# Designing a helical minibinder against a HigA family antidote protein

A phenylalanine lies among leucines, a valine and a tyrosine on one face of the target, a HigA family addiction module antidote protein from Pseudomonadota. Glutamates border this nonpolar patch. The binder, 68 residues long, lays two helices and their connecting loop across it.

Target sequence: MSLVTHPSHPGEVLMELYLLPLEMSMITLAKRLDVPRTRIERLVRGQTALSADTAMRLAAFFETTPEFWMNLQRAWDLACVRETVDLSGIRPLEKKLGQAVEPPPMLGAIQAN

Starting binder: QEKEERLEELKKAHREMAKQFRKKLQKFADENPDVSSEEGREEMLEMVEDMRKGLRRIRREIKEIEQQ

Modelled complex:
Amino acid sequence: MSLVTHPSHPGEVLMELYLLPLEMSMITLAKRLDVPRTRIERLVRGQTALSADTAMRLAAFFETTPEFWMNLQRAWDLACVRETVDLSGIRPLEKKLGQAVEPPPMLGAIQAN
Amino acid sequence: QEKEERLEELKKAHREMAKQFRKKLQKFADENPDVSSEEGREEMLEMVEDMRKGLRRIRREIKEIEQQ
């Protein structure tokens, strides 16, 4: 699937599905959303995350759901982290009813709670 | 003049295709108000990527005419 390694940043979707076909400038969109121009510019360039506040405003203006925009951002964030994160040192929580033998914390472990 | 008429046809097609894609996304959202499942999210993302590909094709043709 084309989405496995590098989904598109939500700013690319905003530019390609909305702004470019409508021939709408980033300045015009920012005015219609009642936000600073730089917020839209950074978003479209992929330099900042699409915030929930921006998602609500985009949804109101373009008549989408806010969840559409937040799901694009969620996919981007998770894809970026999946490429770099190391989870091998994290053990799933083990739960046994009536018999609980927890291993002792490792010395020097940050999460020795 | 023929190039100008072709350009206007392509810009109109670009705008109309994007409008139909936005309507499709709205319909998908109405039918899936909580797109929290992995399957639902993957379907939405695939739709968006396919839509972007179609729009890029029209945009490439527009750019070629504008550069003449």
């Amino acid at each position: 699937m084309s989405l496995v390694t590098h989904p598109s940043h939500p700013g690319e979707v905003l530019m390609e599905l909305y702004l470019l076909p409508l021939e709408m400038s980033m300045i015009t969109l920012a005015k219609r959303l009642d936000v600073p121009r730089t917020r839209i510019e950074r978003l479209v360039r992929g330099q900042t995350a699409l915030s929930a506040d921006t998602a609500m405003r985009l949804a109101a203006f373009f008549e989408t759901t806010p969840e559409f925009w937040m799901n694009l951002q969620r996919a981007w964030d998770l894809a970026c982290v999946r490429e770099t994160v190391d989870l091998s040192g994290i053990r799933p929580l083990e739960k046994k009813l009536g018999q609980a033998v927890e291993p002792p914390p490792m010395l020097g472990a940050i999460q020795a709670n | 003049q023929e190039k100008e008429e072709r350009l206007e046809e392509l810009k109109k097609a670009h705008r109309e295709m994007a409008k139909q894609f936005r309507k499709k996304l709205q319909k998908f959202a109405d039918e899936n108000p909580d797109v929290s499942s992995e399957e639902g999210r993957e379907e939405m993302l695939e739709m968006v990527e396919d839509m972007r590909k179609g729009l890029r094709r029209i945009r490439r043709e527009i750019k070629e005419i504008e550069q003449q």

All structures and binding outcomes here are computed, and none has been tested by experiment.

At the start, binder Leu25, Met44 and Val48 surround that phenylalanine, target Phe68. Helix 1 also passes target Leu20 and Pro21, while helix 2 offers arginines to target Glu12 and Glu16. Each mutant is built on the best design so far, called the baseline, and its replacements are kept only if it improves on that design. Replaced residues always belong to the binder.

## Arg22→Gln, Leu45→Phe and Arg59→Leu

In helix 1, Arg22 hydrogen bonds to the backbone of target Leu17 and lies against target Tyr18 and Leu22. In helix 2, Leu45 meets target Ala75 and Arg59 meets target Leu20. After these replacements, the binder is predicted to lose affinity.

Gln22 keeps the hydrogen bond but loses target Leu22, Phe45 still meets target Ala75, and Leu59 only grazes target Leu20. The shorter side chains may lack arginine's reach.

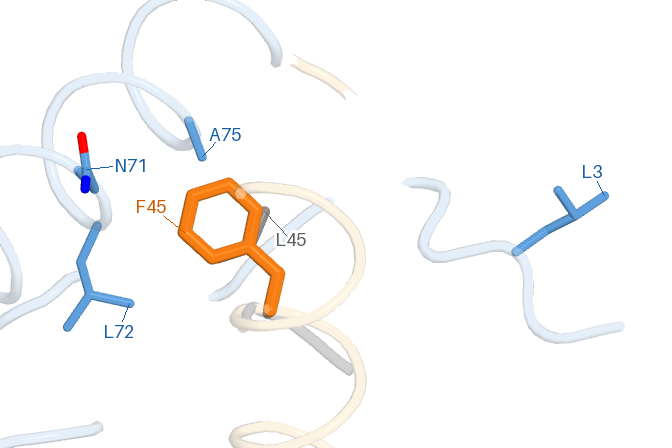
Leu45→Phe, with the old side chain in gray, the new one in orange, and target Leu3, Asn71, Leu72 and Ala75 in blue. Only one of the repeated predictions is pictured each time, with dashes for its possible hydrogen bonds; only those that persist from model to model count as bonds in the text.

## Leu25→Gly and Met51→Arg

Leu25 in helix 1 rests on target Phe68, and Met51 in helix 2 brushes target Leu17. With this pair, the binder's modelled hold loosens.

Arg51 settles against target Leu17, but Gly25 has no lasting contact. Glycine removes a nonpolar partner for the target's ring and tends to destabilize helices, either of which could explain the loss.

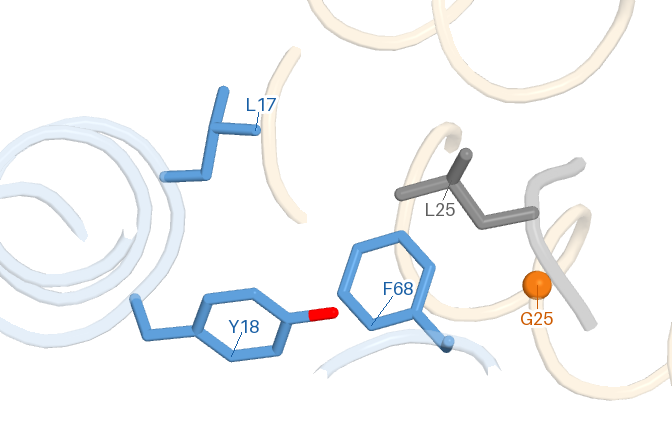
Leu25→Gly beside target Leu17, Tyr18 and Phe68.

## His14→Phe, Met44→His and Arg52→Leu

His14 in helix 1 covers target Leu20 and Pro21. In helix 2, Met44 contacts target Phe68, Asn71 and Leu72, while Arg52 touches target Leu17, hydrogen bonds to target Ser8 and forms salt bridges with target Glu12 and Glu16. The computed result is tighter binding, and this mutant becomes the baseline.

Phe14 covers the same residues with a more hydrophobic ring. His44 retains methionine's partners and adds a hydrogen bond to target Asn71. Leu52 gives up the polar bonds to lie against target Val13 and Glu16. Burying nonpolar surface can be worth more than exposed salt bridges, although the gain cannot be assigned to any one replacement.

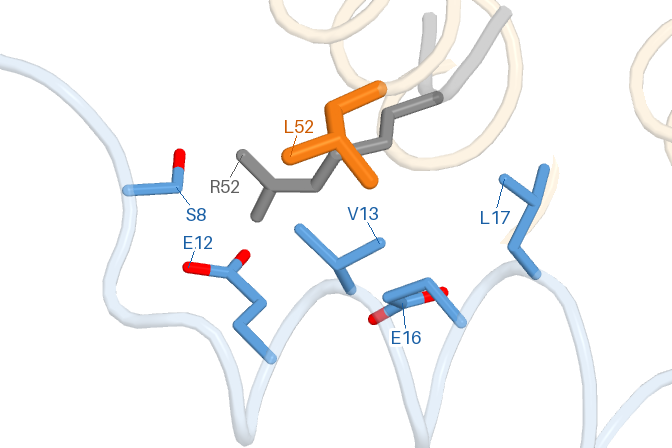
Arg52→Leu with target Ser8, Glu12, Val13, Glu16 and Leu17.

## Phe14→His, Leu45→Ser and Leu52→Tyr

In the new baseline, Leu45 sits among target Val4, Asn71, Leu72 and Ala75. Phe14 covers target Leu20 and Pro21, and Leu52 meets target Val13 and Glu16. Against the baseline, this mutant is predicted to bind worse.

The binder shifts. His14 keeps the same neighbors and Tyr52 hydrogen bonds to target Ser8, but Ser45 merely skims target Thr5, His6 and Pro7. Losing leucine's packing at position 45 is a plausible cause.

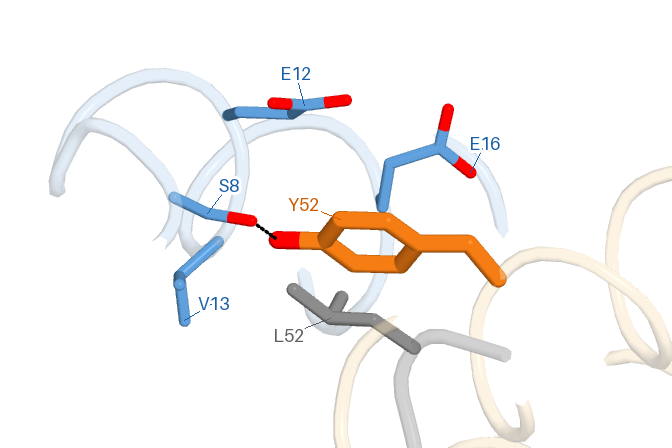
Leu52→Tyr with target Ser8, Glu12, Val13 and Glu16.

## Gln26→Met, Leu45→Phe and Glu46→Gln

Gln26 in helix 1 grazes target Glu63 and Thr64. Leu45 occupies its niche by target Leu72, and neighboring Glu46 hydrogen bonds to target Ser2. After these replacements, the binder is expected to show lower affinity than the baseline.

Met26 gains contact with target Glu63, but Gln46 disengages and Phe45 lies on target His6 and Pro7. The binder's hydrogen bonds to target Asn71 also disappear, suggesting that the ring fits leucine's niche poorly.

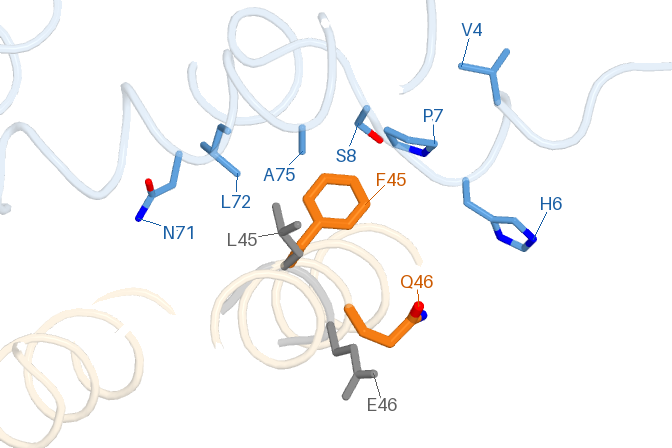
Leu45→Phe and Glu46→Gln with target Val4, His6, Pro7, Asn71, Leu72 and Ala75.

## Arg41→Gln, Leu52→Gln and Arg56→Phe

Along helix 2, Arg41 contacts target Arg74 and makes a backbone hydrogen bond to target Asn71, Leu52 meets target Val13 and Glu16, and Arg56 bonds to target Ser8 and Glu12. With these replacements, the predicted hold loosens greatly.

The binder moves, leaving Gln41 in marginal contact and Phe56 without a steady partner. Gln52 hydrogen bonds to target Ser8, which apparently cannot repay the lost packing and salt bridge.

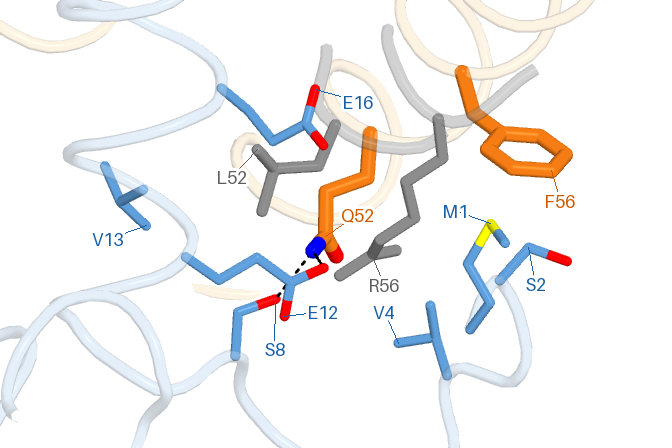
Leu52→Gln and Arg56→Phe with target Ser8, Glu12, Val13 and Glu16.

## Arg15→Tyr, Glu42→Leu and Glu49→Ala

Arg15 in helix 1 touches target Pro21 and pairs with target Glu23. From helix 2, Glu42 hydrogen bonds to the backbone of target Val4, and Glu49 to the backbone and side chain of target Ser8. The computed result is much weaker binding.

Tyr15 and Leu42 make only glancing contact, and Ala49 makes none that lasts. The target's N-terminal loop probably needs hydrogen bond acceptors, which hydrocarbon side chains cannot supply.

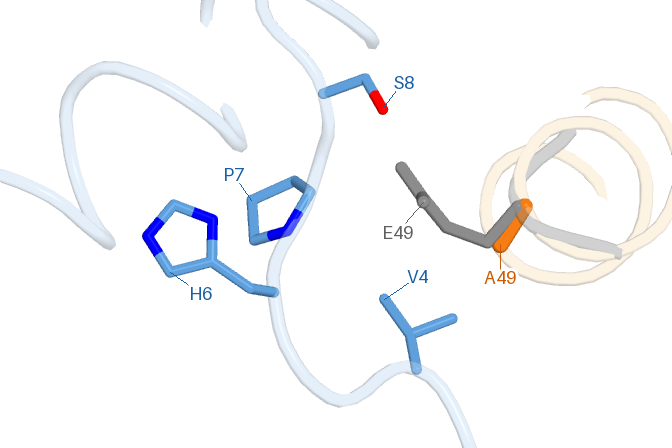
Glu49→Ala with target Val4, His6, Pro7 and Ser8.

## Asp34→Gly and His44→Phe

Asp34 in the binder's loop brushes target Glu67. His44 lies against target Phe68 and Leu72 and hydrogen bonds to target Asn71. Mutant and baseline are predicted to be about equivalent, so the baseline stays.

Gly34 remains peripheral. Phe44 keeps histidine's neighbors without the hydrogen bond, which suggests that filling this space matters more than making that bond.

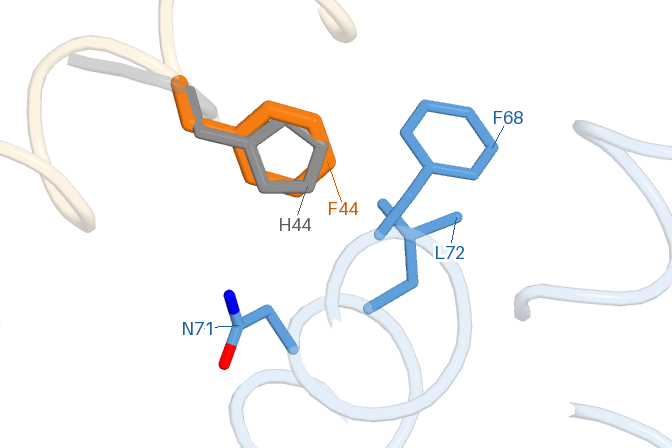
His44→Phe with target Phe68, Asn71 and Leu72.

## Leu52→Ala and Leu55→Met

These leucines lie a turn apart on helix 2, Leu52 against target Val13 and Glu16, and Leu55 against target Glu16 and Leu17. After their replacement, the binder is predicted to suffer a large loss of affinity.

Met55 retains target Leu17, but Ala52 falls out of contact, and binder Phe21 and Arg22 lose their packing against that same leucine. Alanine is probably too small to fill the space at position 52.

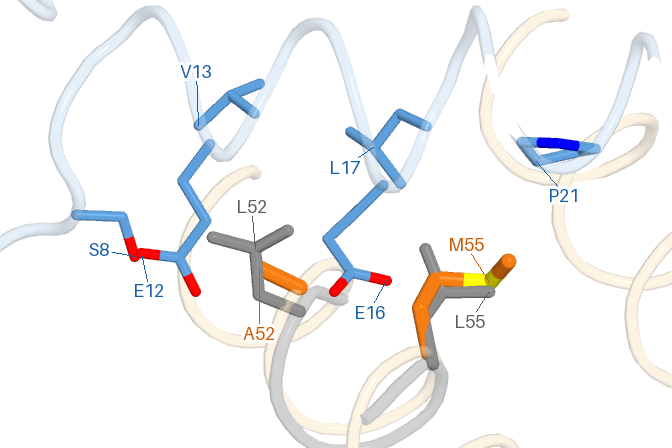
Leu52→Ala and Leu55→Met with target Val13, Glu16 and Leu17.

## Glu46→Ala and Val48→Leu

In helix 2, Glu46 hydrogen bonds to target Ser2, and Val48 contacts target Val13 and Leu72. With this pair, the modelled hold is essentially unchanged, and neither replacement is kept.

Leu48 meets the same partners, while Ala46 just reaches target Val4. Hydrogen bonds to target Ser2 and Asn71 are lost, perhaps offset by a new salt bridge from binder Arg56 to target Glu16.

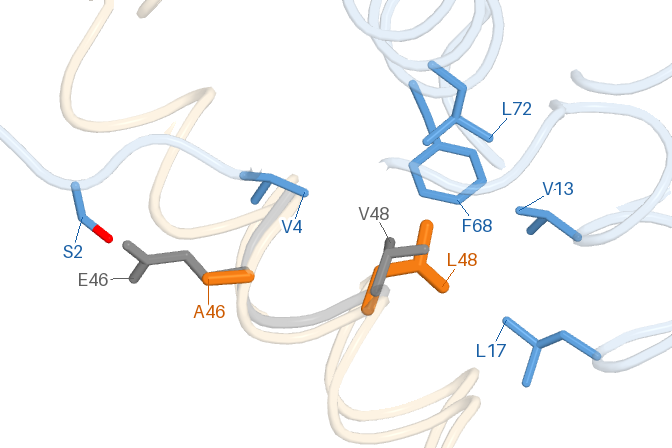
Glu46→Ala and Val48→Leu with target Ser2, Val4, Val13 and Leu72.

## Phe14→His and Glu42→Ile

Phe14 covers target Leu20 and Pro21, while Glu42 lies along target Ser2 and Leu3 and bonds to the backbone of target Val4. Weaker binding is computed for this mutant.

His14 retains only target Pro21 and Ile42 only target Leu3. Binder Arg15 also loses its salt bridge to target Glu23. Both positions give up contacts, so either could be responsible.

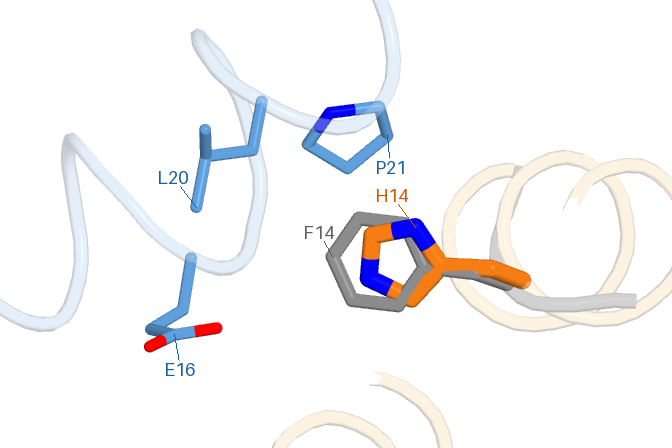
Phe14→His with target Glu16, Leu20 and Pro21.

## Arg22→Thr, Leu45→Phe and Arg59→Trp

Arg22 bonds to the backbone of target Leu17, Leu45 fills the niche by target Leu72, and Arg59 touches target Leu20 while pairing with target Glu16. Against the baseline, this mutant is predicted to be far worse.

No reliable bound arrangement emerges, so contacts cannot explain the result. Threonine's short reach and the bulk of the new rings are possible causes.

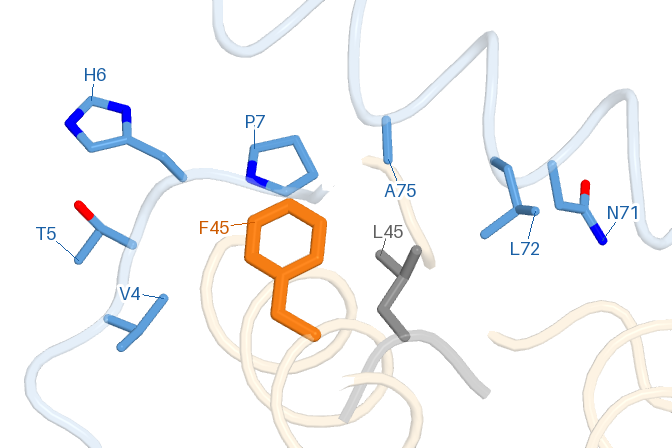
Leu45→Phe with target Val4, His6, Pro7, Asn71, Leu72 and Ala75.

## Lys27→Asp and Val35→Leu

Lys27 in helix 1 has no lasting target contact, and Val35 in the loop only grazes target Asn71. After these replacements, the binder is predicted to gain affinity, and both pass into the baseline.

Leu35 now rests against target Glu67 and Asn71, while Asp27 stays out of contact. Leucine's extra reach is the likelier explanation, though an indirect effect of Asp27 cannot be excluded. The gain comes despite binder Asp34 approaching the like charge of target Glu67.

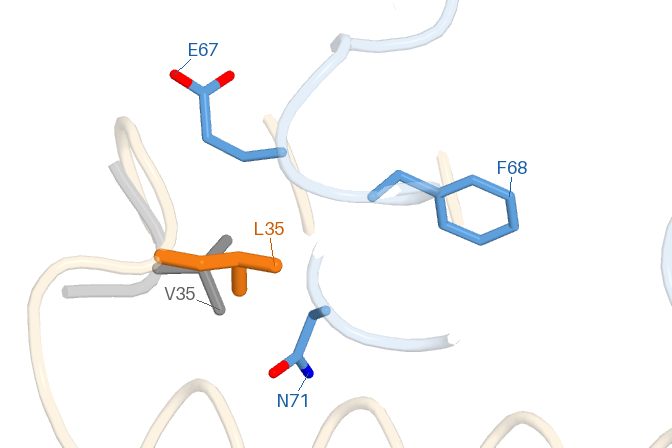
Val35→Leu with target Glu67, Phe68 and Asn71.

## Glu4→Ala, Leu25→Ile and Asp34→Asn

Glu4, early in helix 1, is outside the interface. Leu25 rests on target Phe68, and Asp34 lies near target Glu67. With these replacements, the predicted hold is about the same, and the baseline stands.

Ala4 remains uninvolved, and Ile25 preserves the contact with the ring, as suits a similar nonpolar side chain. Asn34 removes the pairing of like charges without evident benefit, so that repulsion may be mild.

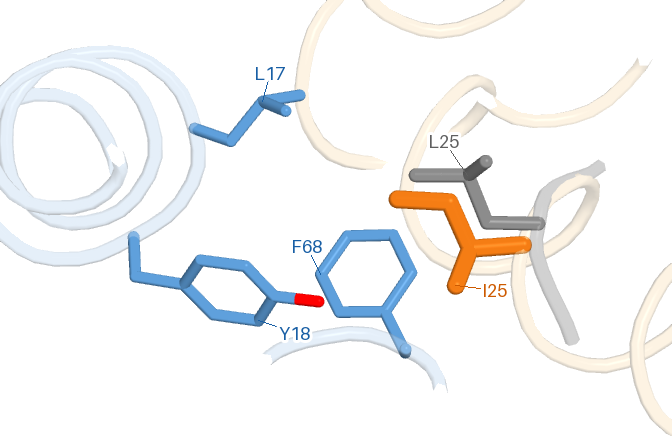
Leu25→Ile with target Leu17, Tyr18 and Phe68.

## Arg22→Asn and Arg41→Thr

Arg22 spans target Leu17, Tyr18 and Leu22, bonding to the backbone of the first. Arg41 makes its backbone hydrogen bond to target Asn71, close to target Arg74. The computed result is far weaker binding.

Asn22 scarcely reaches the target, and Thr41 touches target Asn71 without the bond. Asparagine seems too short to reproduce arginine's combination of packing and hydrogen bonding, and any relief of charge repulsion at position 41 appears insufficient to compensate.

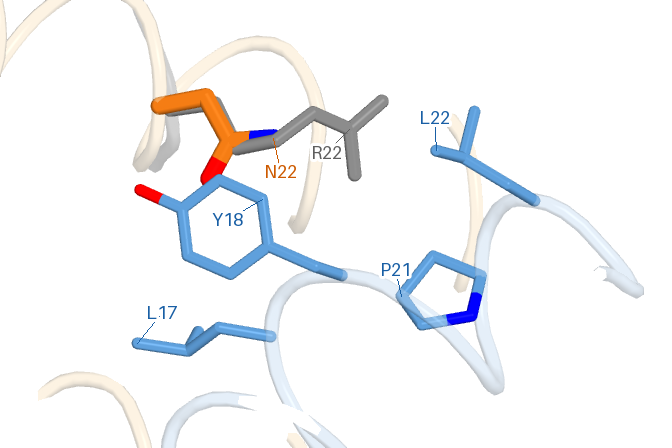
Arg22→Asn with target Leu17, Tyr18, Pro21 and Leu22.

## Phe21→His and Asp34→Asn

Phe21 in helix 1 leans on target Leu17, and Asp34 neighbors target Glu67. The mutant is predicted to be roughly equivalent to the baseline and is not carried forward.

His21 keeps the contact, suggesting that a smaller, more polar ring suffices. Asn34 brushes target Glu67, again with no clear advantage.

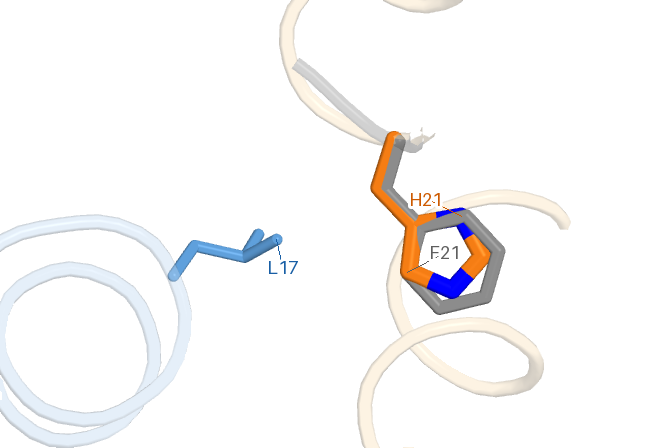
Phe21→His beside target Leu17.

## Phe14→Ile and Ala18→Leu

Phe14 and Ala18, a turn apart on helix 1, both touch target Pro21, and Phe14 also covers target Leu20. After these replacements, the binder is expected to lose affinity.

Leu18 still meets the proline, but Ile14 disengages. Binder Arg15 loses its salt bridge and binder Arg22 its hydrogen bond. Isoleucine may lack the ring's reach, or the larger Leu18 may prop the helix away.

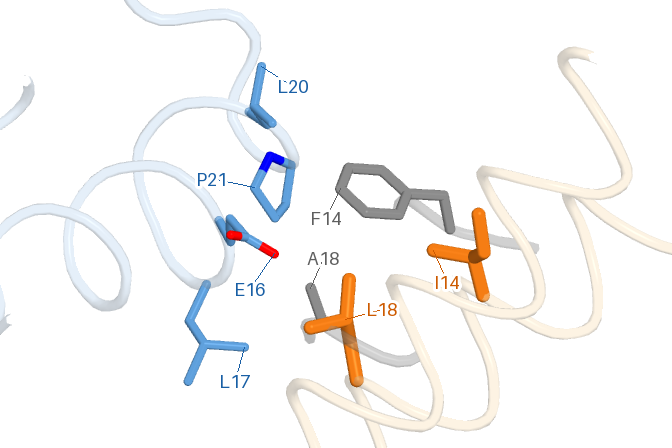
Phe14→Ile and Ala18→Leu with target Glu16, Leu17, Leu20 and Pro21.

## Ala13→Glu, Ala18→Gly and Gln67→Ala

Ala13 in helix 1 and Gln67 at the end of helix 2 have no steady target partners, whereas Ala18 touches target Pro21. With these replacements, the modelled hold is about unchanged, and the baseline is retained.

Glu13 and Ala67 remain outside the interface. Gly18 makes only faint contact with the proline, so a small residue appears acceptable there.

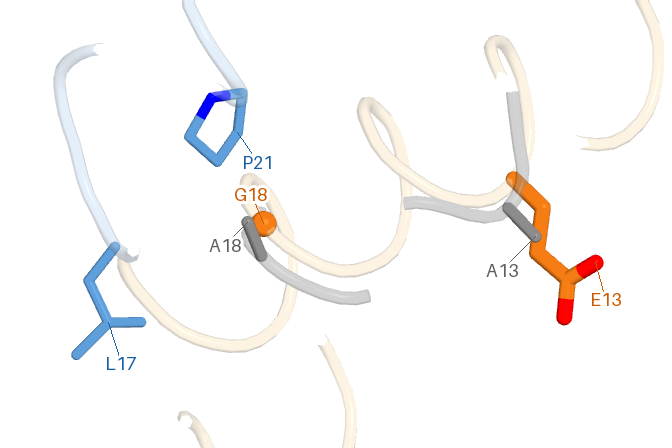
Ala13→Glu and Ala18→Gly with target Leu17 and Pro21.

## The resulting design and what the target favors

The best design carries His14→Phe, Lys27→Asp, Val35→Leu, Met44→His and Arg52→Leu. It is predicted to bind far better than the starting binder, with a confidently modelled interface.

Final binder: QEKEERLEELKKAFREMAKQFRKKLQDFADENPDLSSEEGREEHLEMVEDMLKGLRRIRREIKEIEQQ

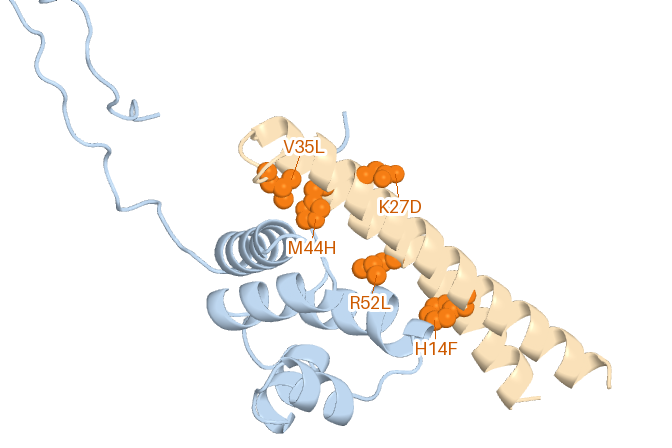
The final complex, with the target in pale blue, the binder in pale orange and the side chains that differ from the start as orange spheres.

Because the replacements come in groups, preferences at single positions are inferences. The predictions favor a nonpolar center, with binder Leu45 by target Leu72 and Ala75, binder Leu52 on target Val13, and leucine or isoleucine at position 25 against target Phe68. Binder position 48 accepts valine or leucine, and positions 21 and 44 accept histidine or phenylalanine. At the edges, the favored choices are Phe14 and a small residue at position 18 over target Pro21, and Leu35 beside target Asn71.

Around this center, the predictions favor long, charged side chains. Binder Arg22 reaches the backbone of target Leu17, binder Arg15, Arg56 and Arg59 pair with target glutamates, binder Arg41 lies along target Asn71, and binder Glu42 and Glu49 hydrogen bond to the target's N-terminal loop. The models argue against shortening these arginines or making the polar rim hydrophobic. They also disfavor glycine at binder position 25, phenylalanine or serine at 45, and a very small or polar residue at 52.